Side-chain swaps in a minibinder for a DUF4129 domain-containing protein

The target is a DUF4129 domain-containing protein from a Deltaproteobacteria bacterium.

Target sequence: MGSRLEGGRRIFVALVLLVVAGCYWSKYDKLTRTHVELLLSMAAKLAAVTREEGAPPASFAEYRYPLERARDFTRIVAGRFEGRPSLAAFRTFCDAYEDVLKAAEFWRGADPGANADLERAQEKLRADAVTVLHALDAEAER

Starting binder sequence: MSYKLIDSQVIEVENSSGEDVEVTLEAFRDEDTGKYIFIQTIKRPDEPPEEITITFKSKSIAFLHFDFQSRAAEQGLI

Folding the sequences together gives this model.
Amino acid sequence: MGSRLEGGRRIFVALVLLVVAGCYWSKYDKLTRTHVELLLSMAAKLAAVTREEGAPPASFAEYRYPLERARDFTRIVAGRFEGRPSLAAFRTFCDAYEDVLKAAEFWRGADPGANADLERAQEKLRADAVTVLHALDAEAER
Amino acid sequence: MSYKLIDSQVIEVENSSGEDVEVTLEAFRDEDTGKYIFIQTIKRPDEPPEEITITFKSKSIAFLHFDFQSRAAEQGLI
């Protein structure tokens, strides 16, 4: 009787801790998904401004400030994937993200294929974002 | 003063070091030059305010920077 009550208390405490941990990770990953979407949004805004400017090299030089911020933001988001299977998908997303940033940084509207190159980079980035979100979903089911 | 305020935002956030900081972001048009002035002020406890000023030729790039700094400040990357 006493060992059963003691065992029941230990099981109950363990279940409570599992529920609390599960709620924490659900909120944590909701924010992680929001951050991935924010990165995607930042890349889209950067590409849109690039097309709008049609920018000469001097105007391009001042792009360094929002570009640096966009790159720094990936470092924060990357920390949320440390030690997780989804990190590989996020690294692939980061490569595509950098390709968009580089395509915007070196974009010359008069060059043949420049718009198609930027559009292709953006399409790949969107696809890789879906893969990251799928990887997070797969982890949540474990 | 030739600076005309266009937009501003005040963000109170805990940065990655655990400090409570107040970030003020301001965008101005310099009416004499036609350029755009971005000013970021960071106030930490028990420290004088720290100010960073960046000048932009392009309105669109200035506001892109303002938006990105706002997003970074909201996430404590300051």

Every structure and binding effect described here is a computed prediction, and nothing has been measured.

The first mutant combines F56Y, on the binder's fourth strand, with Q69F, on its helix, and computed binding falls sharply. In the starting design, F56 rests against target E62 and Y65, while Q69 hydrogen-bonds to target R69. The swaps add a hydroxyl to the first side chain and strip the polar group from the second. The mutant cannot be placed reliably on the target, so its contacts offer no explanation. The starting design remains the parent sequence, on which each mutant is built until one outranks it.

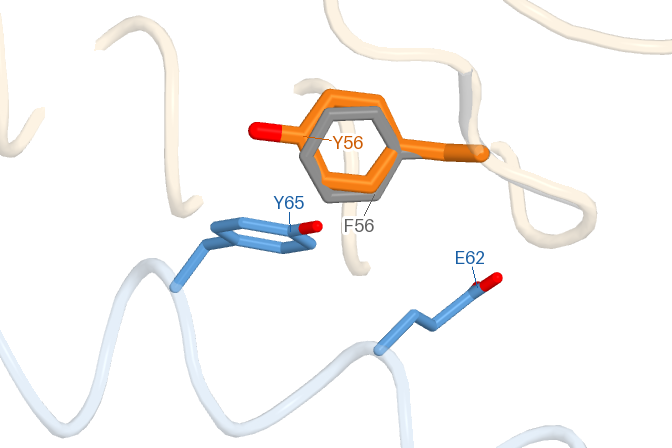
F56Y beside target E62 and Y65, with the mutant laid onto the earlier pose, the old side chain gray, the new one orange and target residues blue. These views use one predicted model apiece and draw its polar contacts as dashes; the text follows the consensus of the predictions, so the two can differ.

Pairing I54A on the fourth strand with F68L on the helix brings a large predicted loss. The binder's F68 spans target M42, L46, P66, R69 and A70, whereas leucine reaches only M42. Alanine at 54 still touches target Y65, but with much less nonpolar surface, and binder I61 and L64 both leave target P66. Either swap could be responsible, and neither is kept.

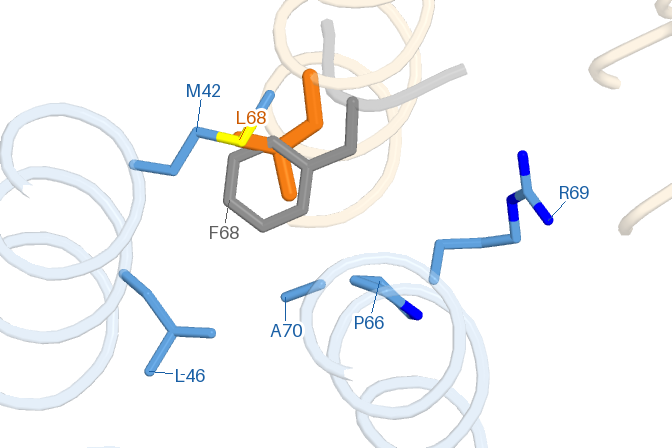
F68L with target M42, L46, P66, R69 and A70.

With I54L on the strand and L77I in the loop after the helix, the ranking is essentially unchanged. Leucine at 54 lies against target Y65 as isoleucine did. Isoleucine at 77 keeps target F73 and I76, leaves D72, and meets R69 through a backbone hydrogen bond. Both swaps preserve size and hydrophobicity, which may be all these positions need. The parent sequence stays.

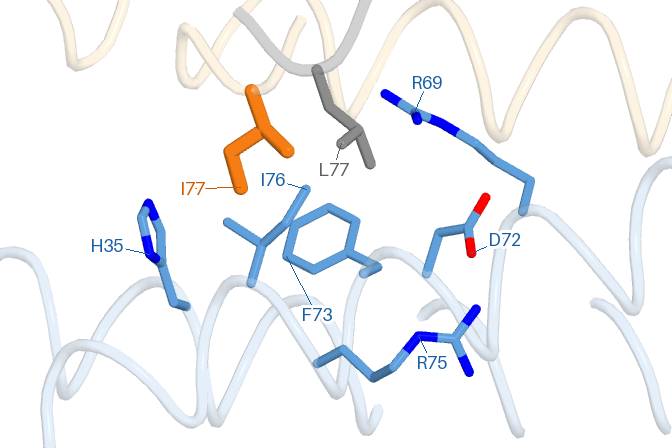
L77I with target R69, D72, F73 and I76.

The modelled interaction gets much weaker with F56K and K57H, at the end of the fourth strand and in the following loop. Lysine at 56 hydrogen-bonds to the backbone of target A61 and E62 but gives up Y65. Histidine retains the backbone bond from position 57 to target E62 and adds another hydrogen bond to that residue. Exposed hydrogen bonds compete with water, so they may be poor compensation for a lost aromatic contact. The pair is dropped.

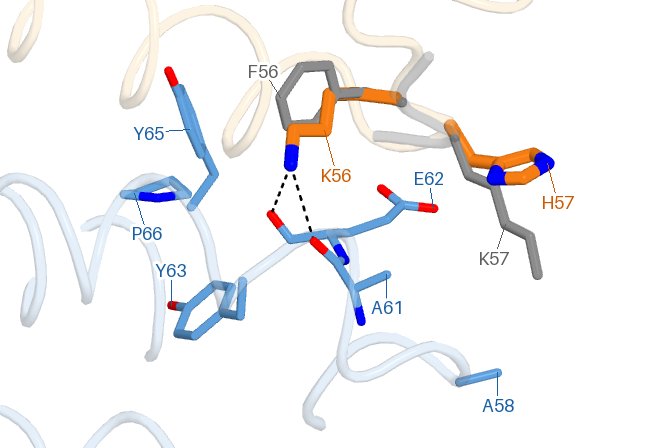
F56K and K57H with target A61, E62, Y63 and Y65.

Next come L64M and R71K, both on the helix, and this mutant ranks far lower. The binder's L64 nestles among target K45, L46, V49 and P66. With the swaps the whole binder shifts: methionine merely grazes target E37 and S41, and lysine at 71 leaves M42 and ends up near the like-charged K30. The salt bridge from binder D67 to target K45 also disappears. Branched leucine may hold the helix in place better than flexible methionine, though the swaps are not separated here. Both are discarded.

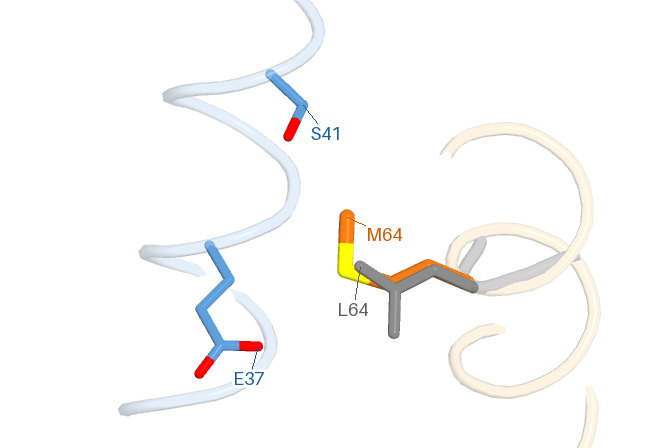
L64M near target E37 and S41, with the old binder laid onto the new pose.

Computed binding goes up with the helix swaps F68M and Q69E. Methionine keeps the phenylalanine's contacts with target M42, P66, R69 and A70, giving up L46. Glutamate lies along target R69 and turns the former hydrogen bond into a salt bridge, while binder A72 picks up target F73. Pairing opposite charges is a plausible source of the gain, but the swaps share the credit. This mutant becomes the parent sequence.

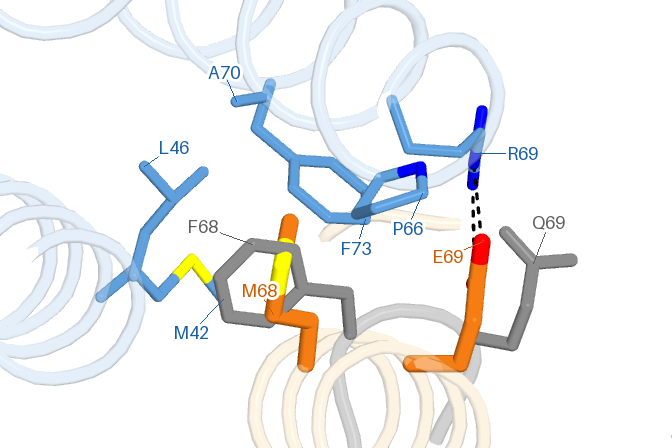
F68M and Q69E with target M42, L46, P66, R69 and A70.

A large predicted loss follows A72V and Q75M, toward the end of the helix. The binder's A72 sits against target F73, but valine only brushes M42 and R69. Methionine at 75 touches target T34 and H35, without the glutamine's contact with L38 or its backbone hydrogen bond with H35. Valine is bulkier than alanine and less comfortable in a helix, so it may unsettle this end of the interface. Neither swap is carried forward.

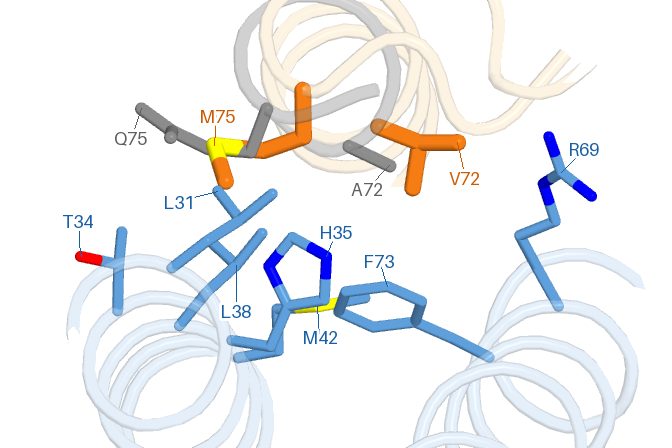
Q75M and A72V with target T34, H35, L38, M42, R69 and F73.

Q9E on the first strand and R71Q on the helix leave computed binding about where it was. Binder position 9 has no lasting contact with the target in either form. Glutamine at 71 stays against target L38 and exchanges the arginine's hydrogen bond to S41 for one to K45. A positive charge therefore seems dispensable here, and the parent sequence is retained.

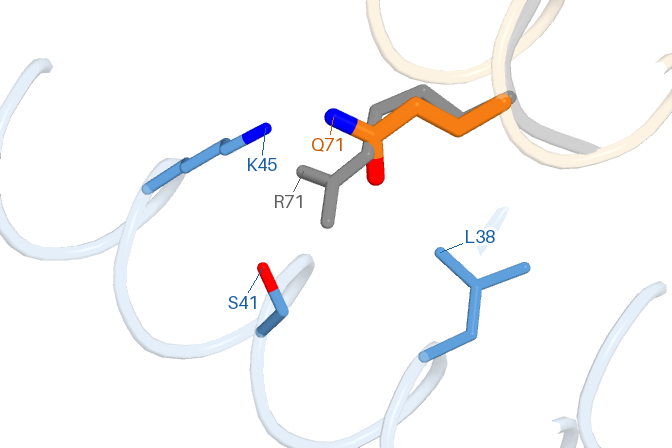
R71Q with target L38, S41 and K45.

The mutant carrying S60K and H65F, both early in the helix, ranks level with the parent sequence. Lysine forms a salt bridge with target E52 in place of the serine's hydrogen bond to E53, and binder S58 also loses its bond to E53. Phenylalanine extends the histidine's contact with target Y65 to P66 and R69. The gains and losses may cancel, and the swaps are set aside.

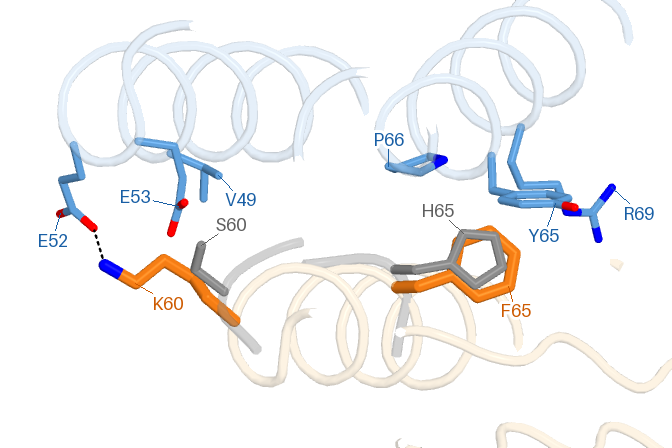
H65F and S60K with target E52, E53, Y65, P66 and R69.

When F56I on the strand is joined by E69Q on the helix, the modelled interaction gets weaker. Isoleucine touches target E62 and Y65 just as phenylalanine does. Glutamine still lies along target R69 but cannot form the salt bridge. That is the clearest change, and it supports a role for the negative charge, although losing the ring at 56 may also matter. The parent sequence keeps F56 and E69.

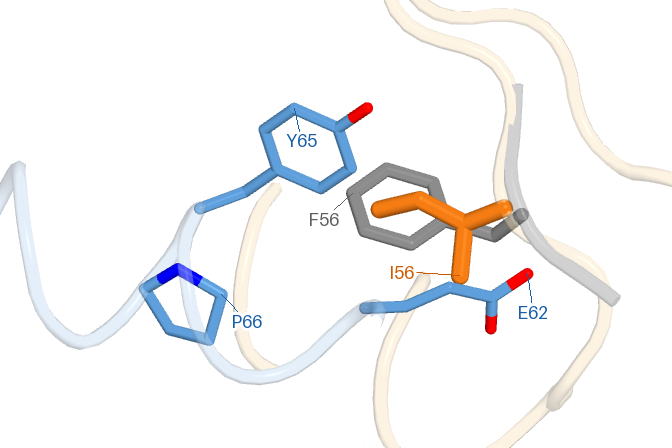
F56I with target E62, Y65 and P66.

F56Y on the strand and A72V on the helix, now tried together, rank worse than the parent sequence. Tyrosine touches target E62 but no longer Y65. Valine reaches target M42 and F73, yet its neighbours suffer: binder Q75 loses its backbone bond with target H35, and binder L77 leaves F73. A larger side chain can add a contact while disturbing those around it, which may be happening here. Both swaps are left behind.

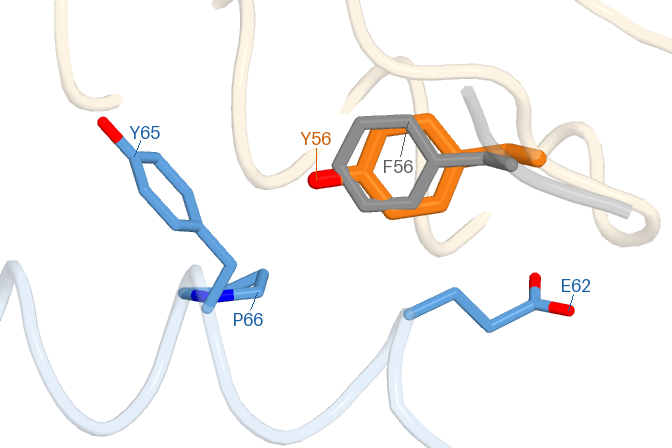
F56Y with target E62, Y65 and P66.

Computed binding drops steeply with F56S on the strand and Q75D near the end of the helix. Serine hydrogen-bonds to target E62 but loses Y65. Aspartate keeps target L38 and the backbone bond with H35, while no longer reaching T34. As with lysine, a polar group at 56 appears to be a poor substitute for the ring, though a new charge beside target L38 could also be costly. The parent sequence stands.

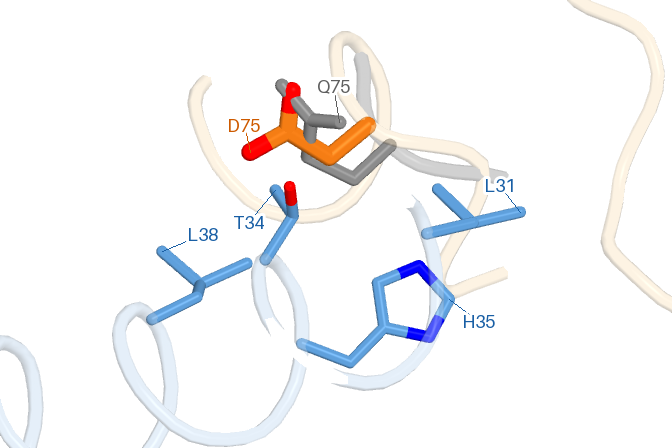
Q75D with target T34, H35 and L38.

The helix swaps I61K and M68V produce a large predicted loss. The binder's I61 fits against target E53, E62 and Y63. Lysine loses E62 and forms no salt bridge despite the nearby glutamates. Valine at 68 retains only target M42, and binder L64 leaves P66. Putting a charge in place of a hydrophobic side chain may be the problem, as may valine's poor fit in a helix. Neither swap is adopted.

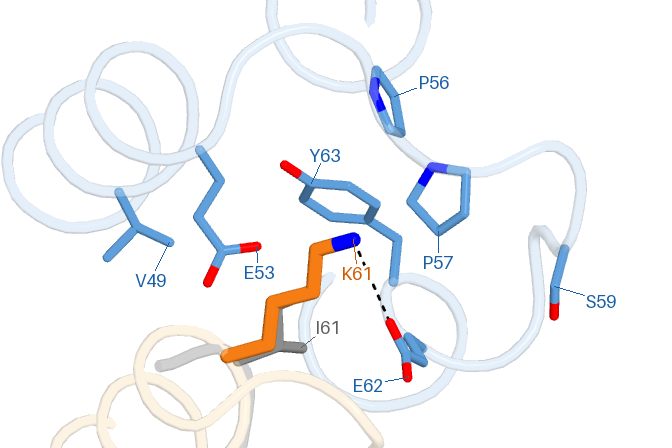
I61K with target E53, E62 and Y63.

With H65L and M68D, also on the helix, computed binding goes up. Leucine covers target P66 as well as Y65, and on the adjacent strand binder I52 gains Y65 and F56 gains P66. Aspartate at 68 touches only target M42, much as leucine and valine did in mutants that ranked far lower, so breadth of contact at 68 cannot by itself explain the outcomes. Better packing around target Y65 and P66 may outweigh the losses, which include binder L64's contacts with V49 and P66. The negative charge might also suit the nearby target R69, although no salt bridge appears. This mutant is the new parent sequence.

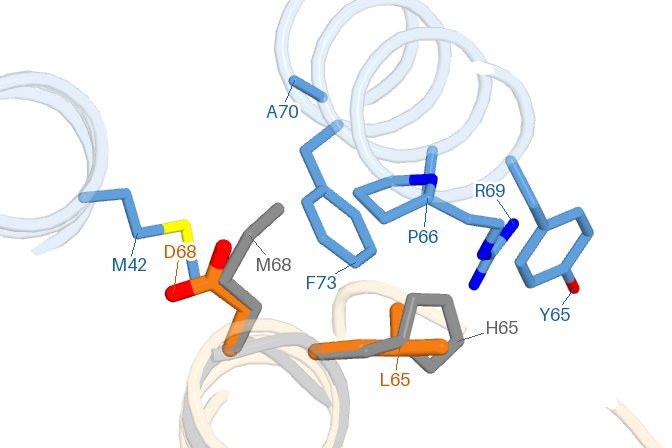
M68D and H65L with target M42, Y65, P66, R69 and A70.

D68S and A72L, a helical turn apart, make the modelled interaction much weaker. Serine removes the charge and hardly reaches target M42. Leucine touches target M42 and F73, but binder R71 loses M42 and Q75 loses its backbone bond with H35. That bond also vanished in both mutants with valine at 72, which suggests crowding, though serine may contribute. The swaps are dropped.

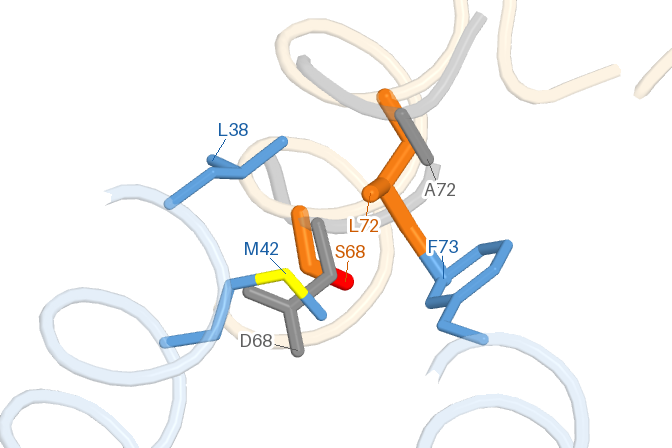
A72L and D68S with target L38, M42 and F73.

A mutant with L65M and R71F on the helix ranks lower. Methionine still touches target Y65 and P66, but the contacts from binder I52 to Y65 and from F56 to P66 are gone. Phenylalanine at 71 meets target L38 and K45, giving up M42 and the arginine's hydrogen bond to S41. The cost could come from looser packing along the strand or from a rigid ring replacing a flexible polar side chain. The parent sequence is unchanged.

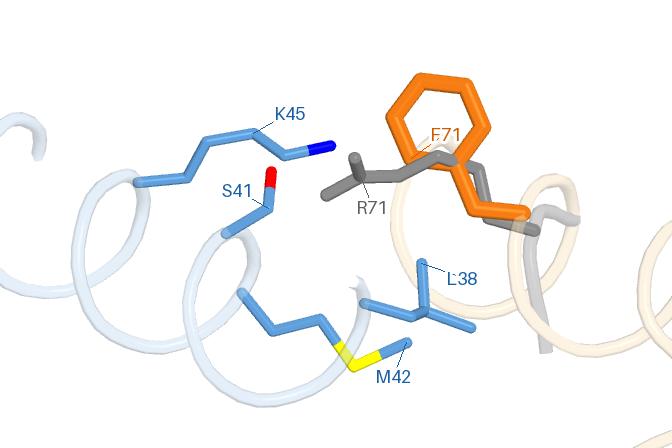
R71F with target L38, S41, M42 and K45.

The conservative helix swaps I61V and R71K give no clear predicted gain or loss. Valine keeps target E62 and Y63 while losing E53. Lysine keeps target L38 but loses M42 and S41, so those arginine contacts seem inessential. Because R71K is tolerated here, L64M looks the likelier cause of the earlier shift in pose, although the parent sequence was different then. Neither swap is taken up.

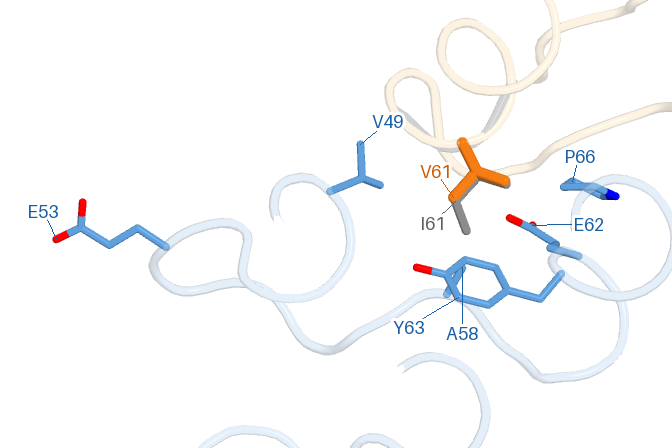
I61V with target E53, E62 and Y63.

Computed binding goes down with I61F and R71Y, which put rings at the same helix positions. Phenylalanine keeps target E53 and Y63 and reaches V49 and P56, but leaves E62. Tyrosine touches only target L38, and binder F56 loses P66. Lysine at 71 lost the same partners without an evident penalty, so the bulk of one or both rings is a likelier cause. The parent sequence is kept.

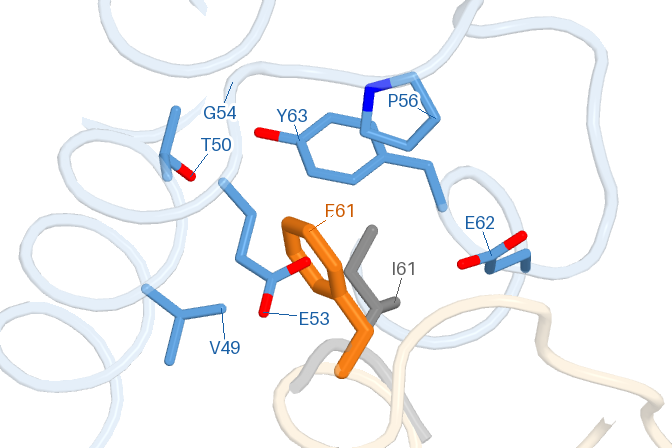
I61F with target V49, E53, P56, E62 and Y63.

The best design overall is thus the mutant that introduced H65L and M68D. It differs from the start by H65L, F68D and Q69E, ranks far higher, and has a confidently predicted interface.

Final binder sequence: MSYKLIDSQVIEVENSSGEDVEVTLEAFRDEDTGKYIFIQTIKRPDEPPEEITITFKSKSIAFLLFDDESRAAEQGLI

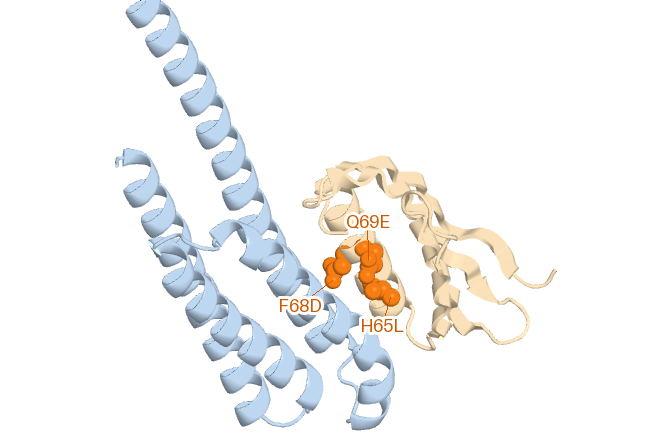
The final complex, with the target pale blue, the binder pale orange and side chains that differ from the start as orange spheres.

Since the swaps came in pairs, preferences at single positions remain inferences. The predictions favor a hydrophobic cluster around target Y65 and P66, supplied by binder I52, I54, F56 and L65, with leucine also acceptable at 54. Every mutant that replaces F56 ranks lower. They also favor isoleucine or valine at 61 against target E62 and Y63, and leucine at 64 against K45 and L46. Around this core, the favored design pairs binder D67 with target K45 and binder E69 with target R69, while binder K57 and S58 hydrogen-bond to target E62 and E53. Aspartate and methionine at 68 both appear in improved mutants, though the contacts do not settle why.

Farther along the helix, the predictions favor a long polar side chain at 71 beside target L38, alanine at 72 against F73, and glutamine at 75 by H35, followed by leucine or isoleucine at 77 against I76. They argue against polar replacements at 56, lysine or phenylalanine at 61, methionine at 64, rings at 71 and larger side chains at 72.